Side-chain replacements in a nanobody against plasmid maintenance system killer

The target is the bacterial plasmid maintenance system killer protein.

Target sequence: MIRTIKHTGLKRLFERDETKGLPADKIKRIKAILFALETATSPEQLNLFPGARVHPLKGDLKGYWSASVSGNWRIIFRYDEGDVYDVDLVDYH

Starting nanobody, numbered sequentially along the chain: EVQLVESGGGVVQPGGSLRLSCAASGFTSNNYFMYWYRQAAGIERELIASIAYSGYTRYVDSVKGRFTISRDNSENTMYLQMNSLRAEDTGLYYCAARDVVHLSDNTRVYWGQGTLVTVSS

Backbone model:
């Protein structure tokens, strides 16, 4: 289950189905990833579509995972024993 | 007090159908997620389906195409339509819910009492 969300736009979407502060053309994929995180028993279950590229992160983000929303946009999260923490939306530029 | 009450369990033959209901009361808003879990004898409860307050649904692979989750927010009731039932679907079916408004580590999961489904010839 998702326990904490860092990104304010993701938090609004998950808690209240509000899309403010999110890229409008990505909402469908962002929703799919968020609701998969809520019920997932492993991070690999987030490979919902071609190009999701779900993988663990290294170094200072060890224990975190990344799922691609689109080319530069990613949802990152910490996964611990079936729970999901610190869900964030980042743009790699 | 939040309460969840399951109903609709029973005995059916393989290939048969059942519809489970879960009536929710005591929530202050519609912004809660609802889930169906099942527990076979000697096994931990497993999630089988979920539905968001928005109507977004998810299923585990073992029930996809056979089970349909739905909810009626005006009646605060969730349903599970179970078709093409198999012997391995036998178990105790639990409704669960959690309020996702102002999400935190302390957000409680509420559970129903369970309703028994038995698939036998």
């Amino acid at each position: 289950m998702i326990r904490t969300i860092k990104h304010t736009g993701l938090k609004r979407l998950f808690e209240r189905d509000e899309t403010k502060g999110l890229p409008a053309d990505k909402i469908k994929r962002i929703k799919a990833i968020l609701f998969a995180l809520e019920t997932a028993t492993s991070p690999e279950q987030l490979n919902l579509f071609p190009g999701a590229r779900v993988h663990p992160l290294k170094g200072d983000l060890k224990g975190y995972w990344s799922a691609s929303v689109s080319g530069n946009w990613r949802i990152i999260f910490r996964y611990d024993e079936g729970d999901v923490y610190d869900v964030d939306l980042v743009d790699y530029h | 007090e939040v309460q969840l009450v399951e109903s609709g369990g029973g005995v059916v033959q393989p290939g048969g159908s059942l519809r489970l209901s879960c009536a929710a009361s005591g929530f202050t808003s519609n912004n809660y997620f609802m889930y169906w879990y099942r527990q076979a004898a000697g096994i931990e409860r497993e999630l089988i389906a979920s539905i968001a307050y928005s109507g977004y649904t998810r299923y585990v692979d073992s029930v996809k195409g056979r089970f349909t989750i739905s909810r009626d927010n005006s009646e605060n009731t969730m349903y599970l339509q179970m078709n093409s039932l198999r012997a391995e679907d036998t178990g105790l079916y639990y409704c669960a819910a959690r309020d996702v408004v102002h999400l935190s580590d302390n957000t409680r999961v509420y559970w129903g009492q369970g309703t028994l489904v038995t698939v036998s010839s």

All structures and binding outcomes here are computed, and none has been measured.

What happens if the starting nanobody receives N31D+L103W? Prediction: this variant scores far below the start, which remains the incumbent. L103, in CDR3, rests against the target's I2, R3, I5, F14 and E15 and makes a backbone hydrogen bond to E15. N31, in CDR1, only grazes target E15 and R16. The variant has no reliable modelled placement, so we can only infer that tryptophan crowds the leucine's site, or that aspartate is unwelcome near the acidic E15.

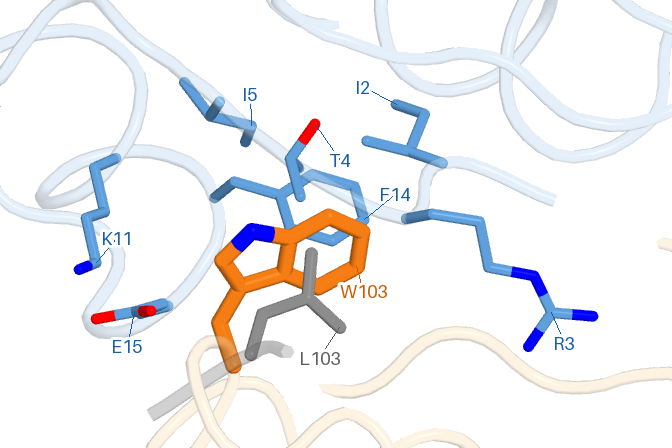
Binder L103W among target I2, R3, I5, F14 and E15, with the old side chain gray, the new one orange and target residues blue. The close-ups each come from a single predicted structure, whose polar contacts are dashed; the description keeps to bonds found in a majority of the models.

How does F33A+R58Y fare? Prediction: it scores far below the incumbent. In CDR1, F33 lies against target F14, F35 and E38, while R58 in CDR2 touches target F35 and A36 and hydrogen-bonds to T39. The new contacts are uncertain. Alanine probably leaves a gap between aromatic rings, and a rigid tyrosine may not reproduce the reach of arginine.

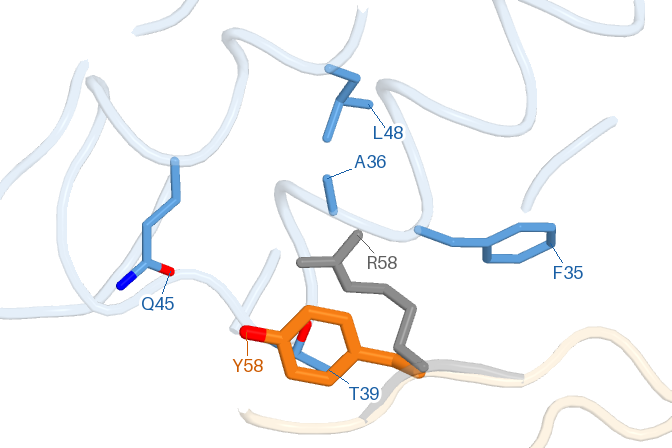
Binder R58Y overlaid on the incumbent's pose, near target F35, A36 and T39.

What should we expect from Y35L+R98K? Prediction: the pair scores far below the incumbent, with no dependable pose. Y35 in CDR1 and R98 in CDR3 both touch target M1 and engage target E38, by a hydrogen bond and a salt bridge respectively. R98 also hydrogen-bonds to the backbone of target I2. Leucine has no hydroxyl, and lysine, though still positive, may be unable to serve both of arginine's polar partners at once.

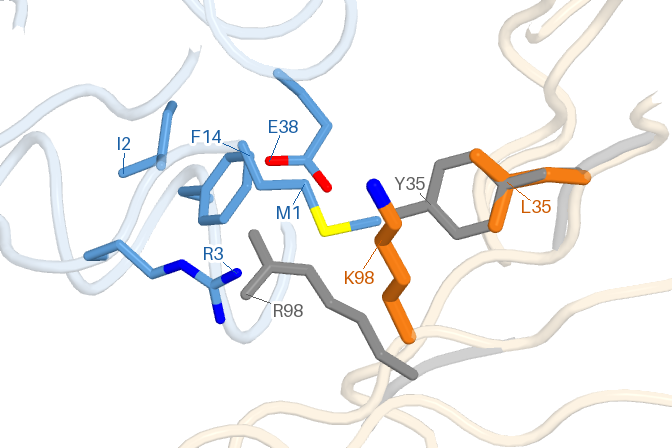
Binder Y35L+R98K overlaid on the incumbent's pose, near target M1, I2 and E38.

Where does L103V+T107W land? Prediction: it scores far below the incumbent. Of these CDR3 residues, L103 reaches the patch around target I2, I5 and F14, whereas T107 only brushes target R3. How the variant sits is unresolved. Valine is hydrophobic but perhaps too short for the patch, although the bulky tryptophan could also be responsible.

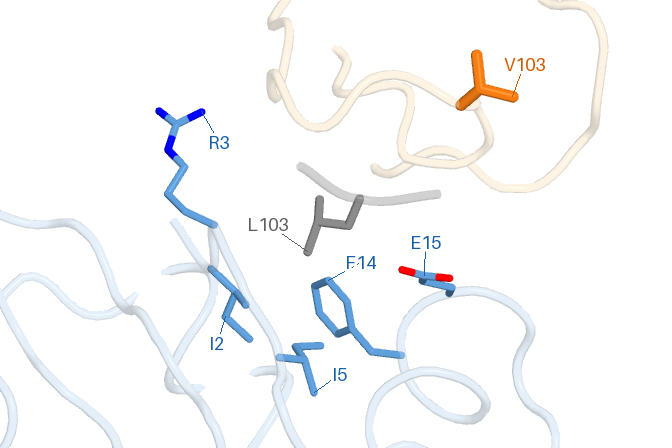
Binder L103V overlaid on the incumbent's pose, beside target I2, I5 and F14.

And A52K+L103W? Prediction: this variant scores far below the incumbent and cannot be placed with confidence. A52, in CDR2, sets its methyl group against target F35, where a long, charged lysine may fit poorly. Tryptophan at binder position 103 has now lost with different partners, which strengthens the suspicion that it is too large.

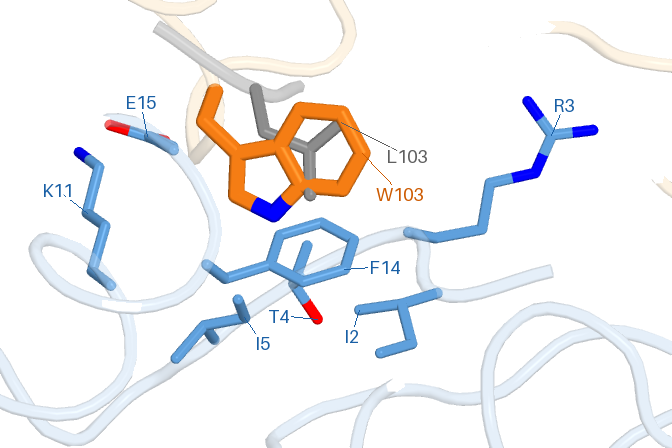
Binder L103W with target I2, R3, I5, K11, F14 and E15.

What does A52S+H102Q do? Prediction: it scores above the incumbent, and both replacements carry forward. The binder's S52 lies against target F35 as alanine did, and Q102 in CDR3 skims target E15 as histidine did. Serine adds a hydroxyl while staying small, but the contacts do not explain the gain.

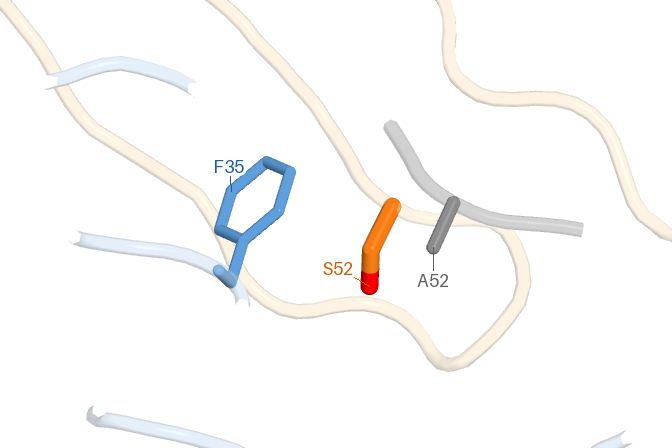
Binder A52S beside target F35.

How about Y56R+L103H? Prediction: the variant scores far below the new incumbent. Y56, in CDR2, lies along a target helix at K31, A32 and F35. With no trustworthy structure for the variant, the reasons are inferred: arginine trades an aromatic ring for a positive charge near target K31, and histidine brings a polar ring to leucine's largely hydrophobic site.

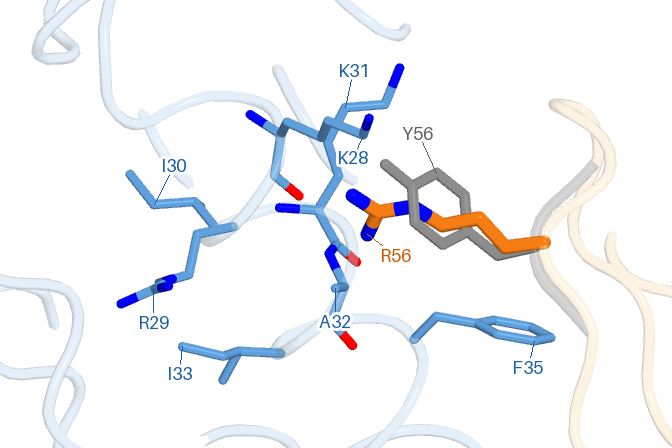
Binder Y56R overlaid on the incumbent's pose, near target K28, K31, A32 and F35.

What follows from S54T+Q102H? Prediction: scoring above the incumbent, this variant takes its place. In CDR2, S54 hardly reached target K31, whereas T54, with its extra methyl group, rests against target D17. Binder position 102 returns to histidine and still only skims target E15. The new packing is a plausible cause, but the replacements are not tested separately.

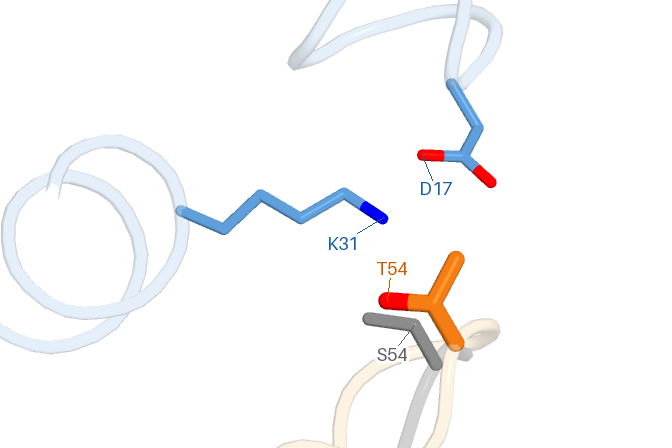
Binder S54T with target D17 and K31.

How does R98Y+V101Y compare? Prediction: it scores far below the incumbent, and its position on the target is uncertain. V101, in CDR3, has only glancing contact with target E15 and R16. The binder's R98 forms the salt bridge to target E38, which a neutral tyrosine cannot supply, so that replacement is the likelier cause.

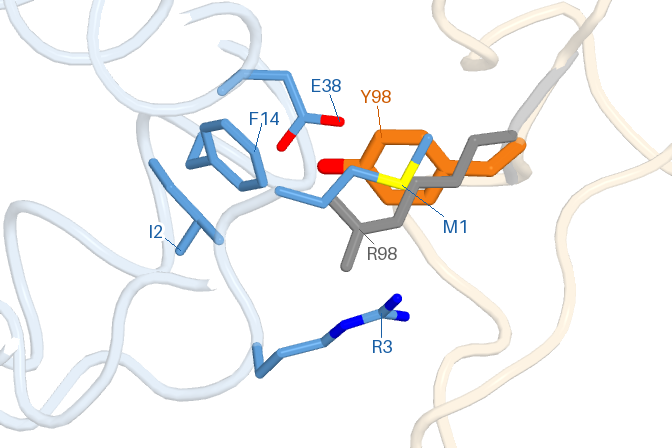
Binder R98Y overlaid on the incumbent's pose, near target M1, I2 and E38.

What if the pair is R98Y+S104T? Prediction: this too scores far below the incumbent, again without a reliable pose. S104, in CDR3, merely brushes target R3, and threonine is a mild change, so suspicion stays on binder position 98. Arginine there sits near the like charge of target R3, but any relief from removing it seems too small to repay the lost bonds.

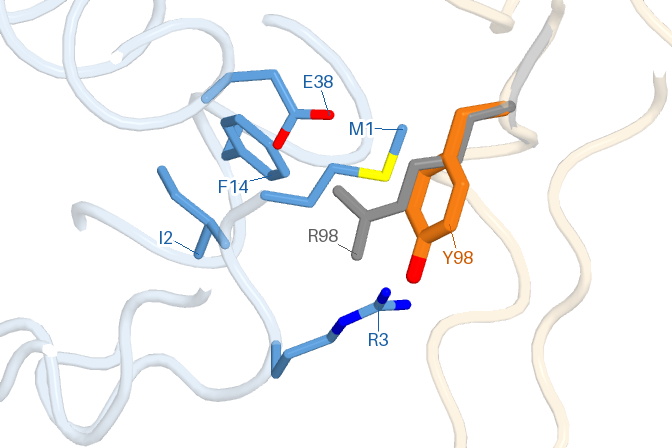
Binder R98Y overlaid on the incumbent's pose, with target R3, F14 and E38.

What becomes of F33Y+L103E? Prediction: it scores far below the incumbent. No convincing complex emerges, but chemistry suggests reasons. Glutamate at binder position 103 would put a negative charge against target I2, I5 and F14, next to the acidic E15. Tyrosine keeps the ring of binder F33 but adds a hydroxyl that may lack room among target F14, F35 and E38.

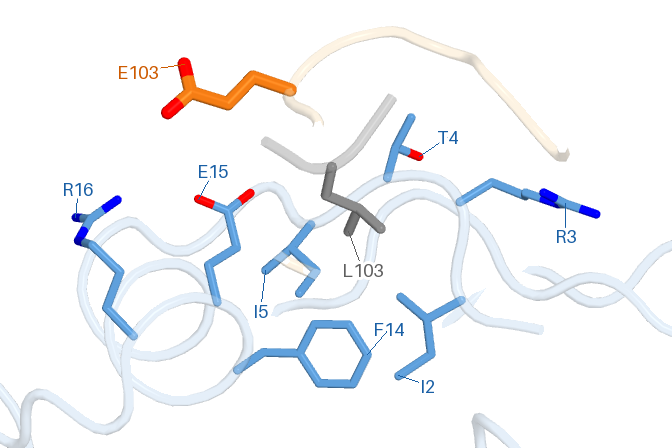
Binder L103E overlaid on the incumbent's pose, beside target I2, I5, F14 and E15.

Where would you place R98K+L103K? Prediction: the double lysine variant scores far below the incumbent, with its contacts unresolved. Binder R98 links target E38 to the I2 backbone, probably through the spread of hydrogen-bond donors that lysine lacks. Replacing binder L103 would also bring a positive charge onto the hydrophobic patch beside target R3. Either change could account for the loss.

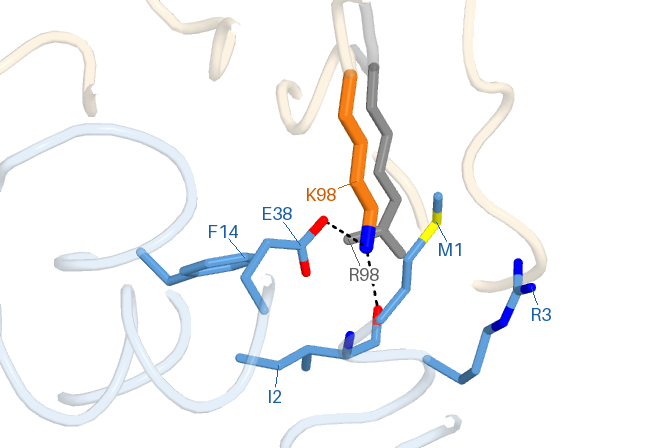
Binder R98K with target M1, I2, R3 and E38.

What about I51V+R98Y? Prediction: it scores far below the incumbent and has no settled placement. I51, in CDR2, scarcely meets target F35, and valine trims it by a single carbon. R98Y has now lost alongside several different peripheral replacements, which points to the missing arginine without isolating it.

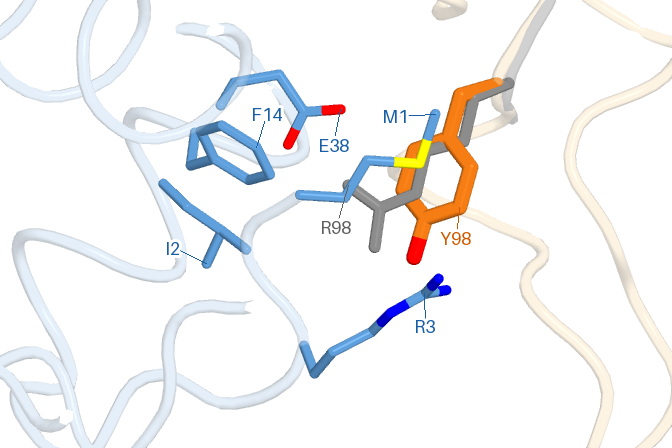
Binder R98Y overlaid on the incumbent's pose, among target M1, I2, R3 and E38.

How does T54W+T107Q turn out? Prediction: it scores above the incumbent and succeeds it. Where binder T54 touched only target D17, W54 spreads across L13, F14, D17, K31 and L34 and hydrogen-bonds to the L13 backbone. The neighboring binder Y53 gains contact with target F14. In CDR3, T107 had a backbone hydrogen bond to target R3, while the longer Q107 lies against that residue and bonds to both its backbone and its side chain. The indole appears to cover surface that threonine could not reach, though either replacement may supply the gain.

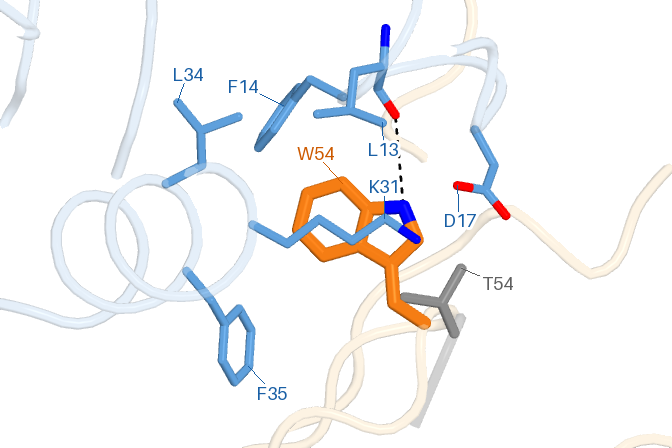
Binder T54W among target L13, F14, D17, K31 and L34.

What is the effect of S52D+R58K? Prediction: the variant scores far below the incumbent. Binder D52 still touches target F35. K58 hydrogen-bonds to target T39 and Q45 but gives up arginine's packing against F35 and A36. Elsewhere, binder W54 gains a hydrogen bond to target D17, framework L47 leaves target T39, and binder Y53 loses its packing with target F14 and its bond to the R16 backbone. The new hydrogen bonds apparently do not offset the lost packing and the possible cost of a carboxylate against an aromatic ring.

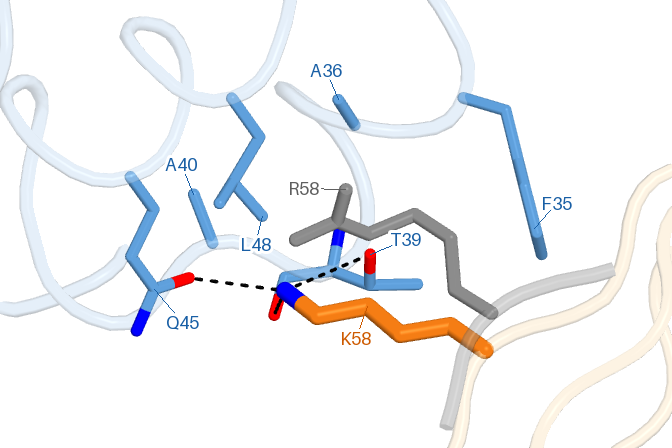
Binder R58K near target F35, A36, T39 and Q45.

What does S50F+R98T bring? Prediction: it scores far below the incumbent. In CDR2, F50 extends serine's contact with target F35 to E38 and T39. Binder T98 still touches target M1 but loses the salt bridge and packing with E38 and the bond to the I2 backbone. Binder F33 also loses contact with target E38, and binder N31 and Y53 lose hydrogen bonds to the target backbone at E15 and L13 respectively. A short, neutral threonine probably cannot stand in for arginine, and the new ring may also displace its neighbors.

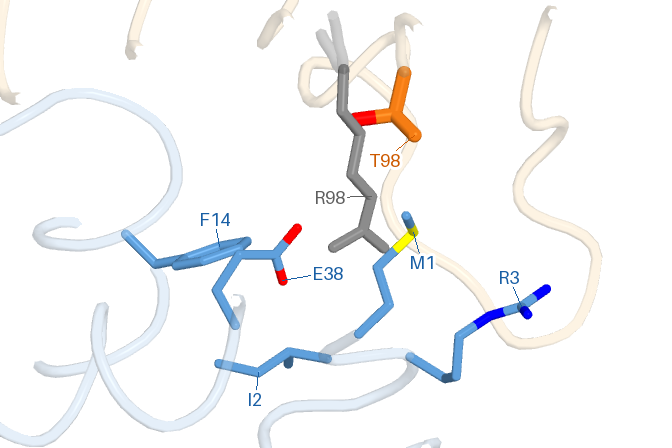
Binder R98T with target M1, I2, R3 and E38.

The best design overall is the incumbent that emerges from T54W+T107Q. It differs from the start by A52S+S54W+T107Q, scores far above it, and has a confidently predicted interface.

Final sequence: EVQLVESGGGVVQPGGSLRLSCAASGFTSNNYFMYWYRQAAGIERELIASISYWGYTRYVDSVKGRFTISRDNSENTMYLQMNSLRAEDTGLYYCAARDVVHLSDNQRVYWGQGTLVTVSS

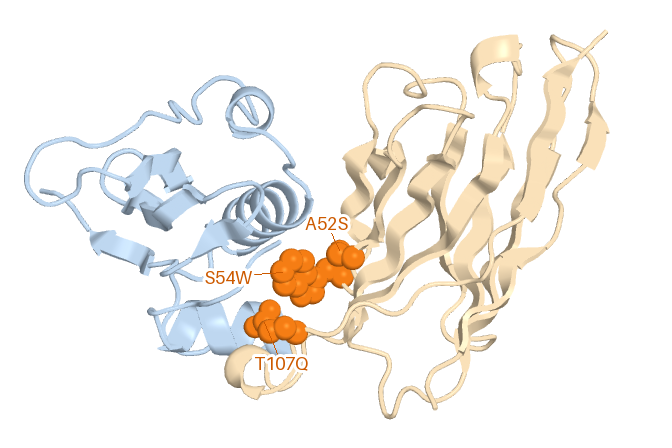
The final complex, with the target pale blue, the binder pale orange and the side chains that differ from the start as orange spheres.

What, then, does this target want from a binder? In CDR3, the predictions favor leucine at 103 for the patch around target I2, I5 and F14, and arginine at 98 to join target E38 to the I2 backbone, with binder Y35 also bonding to E38. Along the target's helices they favor aromatic side chains: binder F33 against target F14 and F35, Y56 along target K28, K31, A32 and F35, and Y53 and W54, which combine packing with hydrogen bonds to the target backbone around L13. The favored design also has a small, neutral residue at 52 beside target F35, arginine at 58 across target F35, A36 and T39, and glutamine at 107 reaching target R3.

The predictions disfavor variants with a larger, shorter, polar or charged residue at binder position 103, with lysine, tyrosine or threonine at 98, or with a charge at 52, as well as those that replace the binder's F33, Y35, Y56 or R58. Because every replacement comes paired with another, these preferences for single positions are inferences. The predicted gains come from variants that keep the central contacts intact and change lightly engaged positions around them.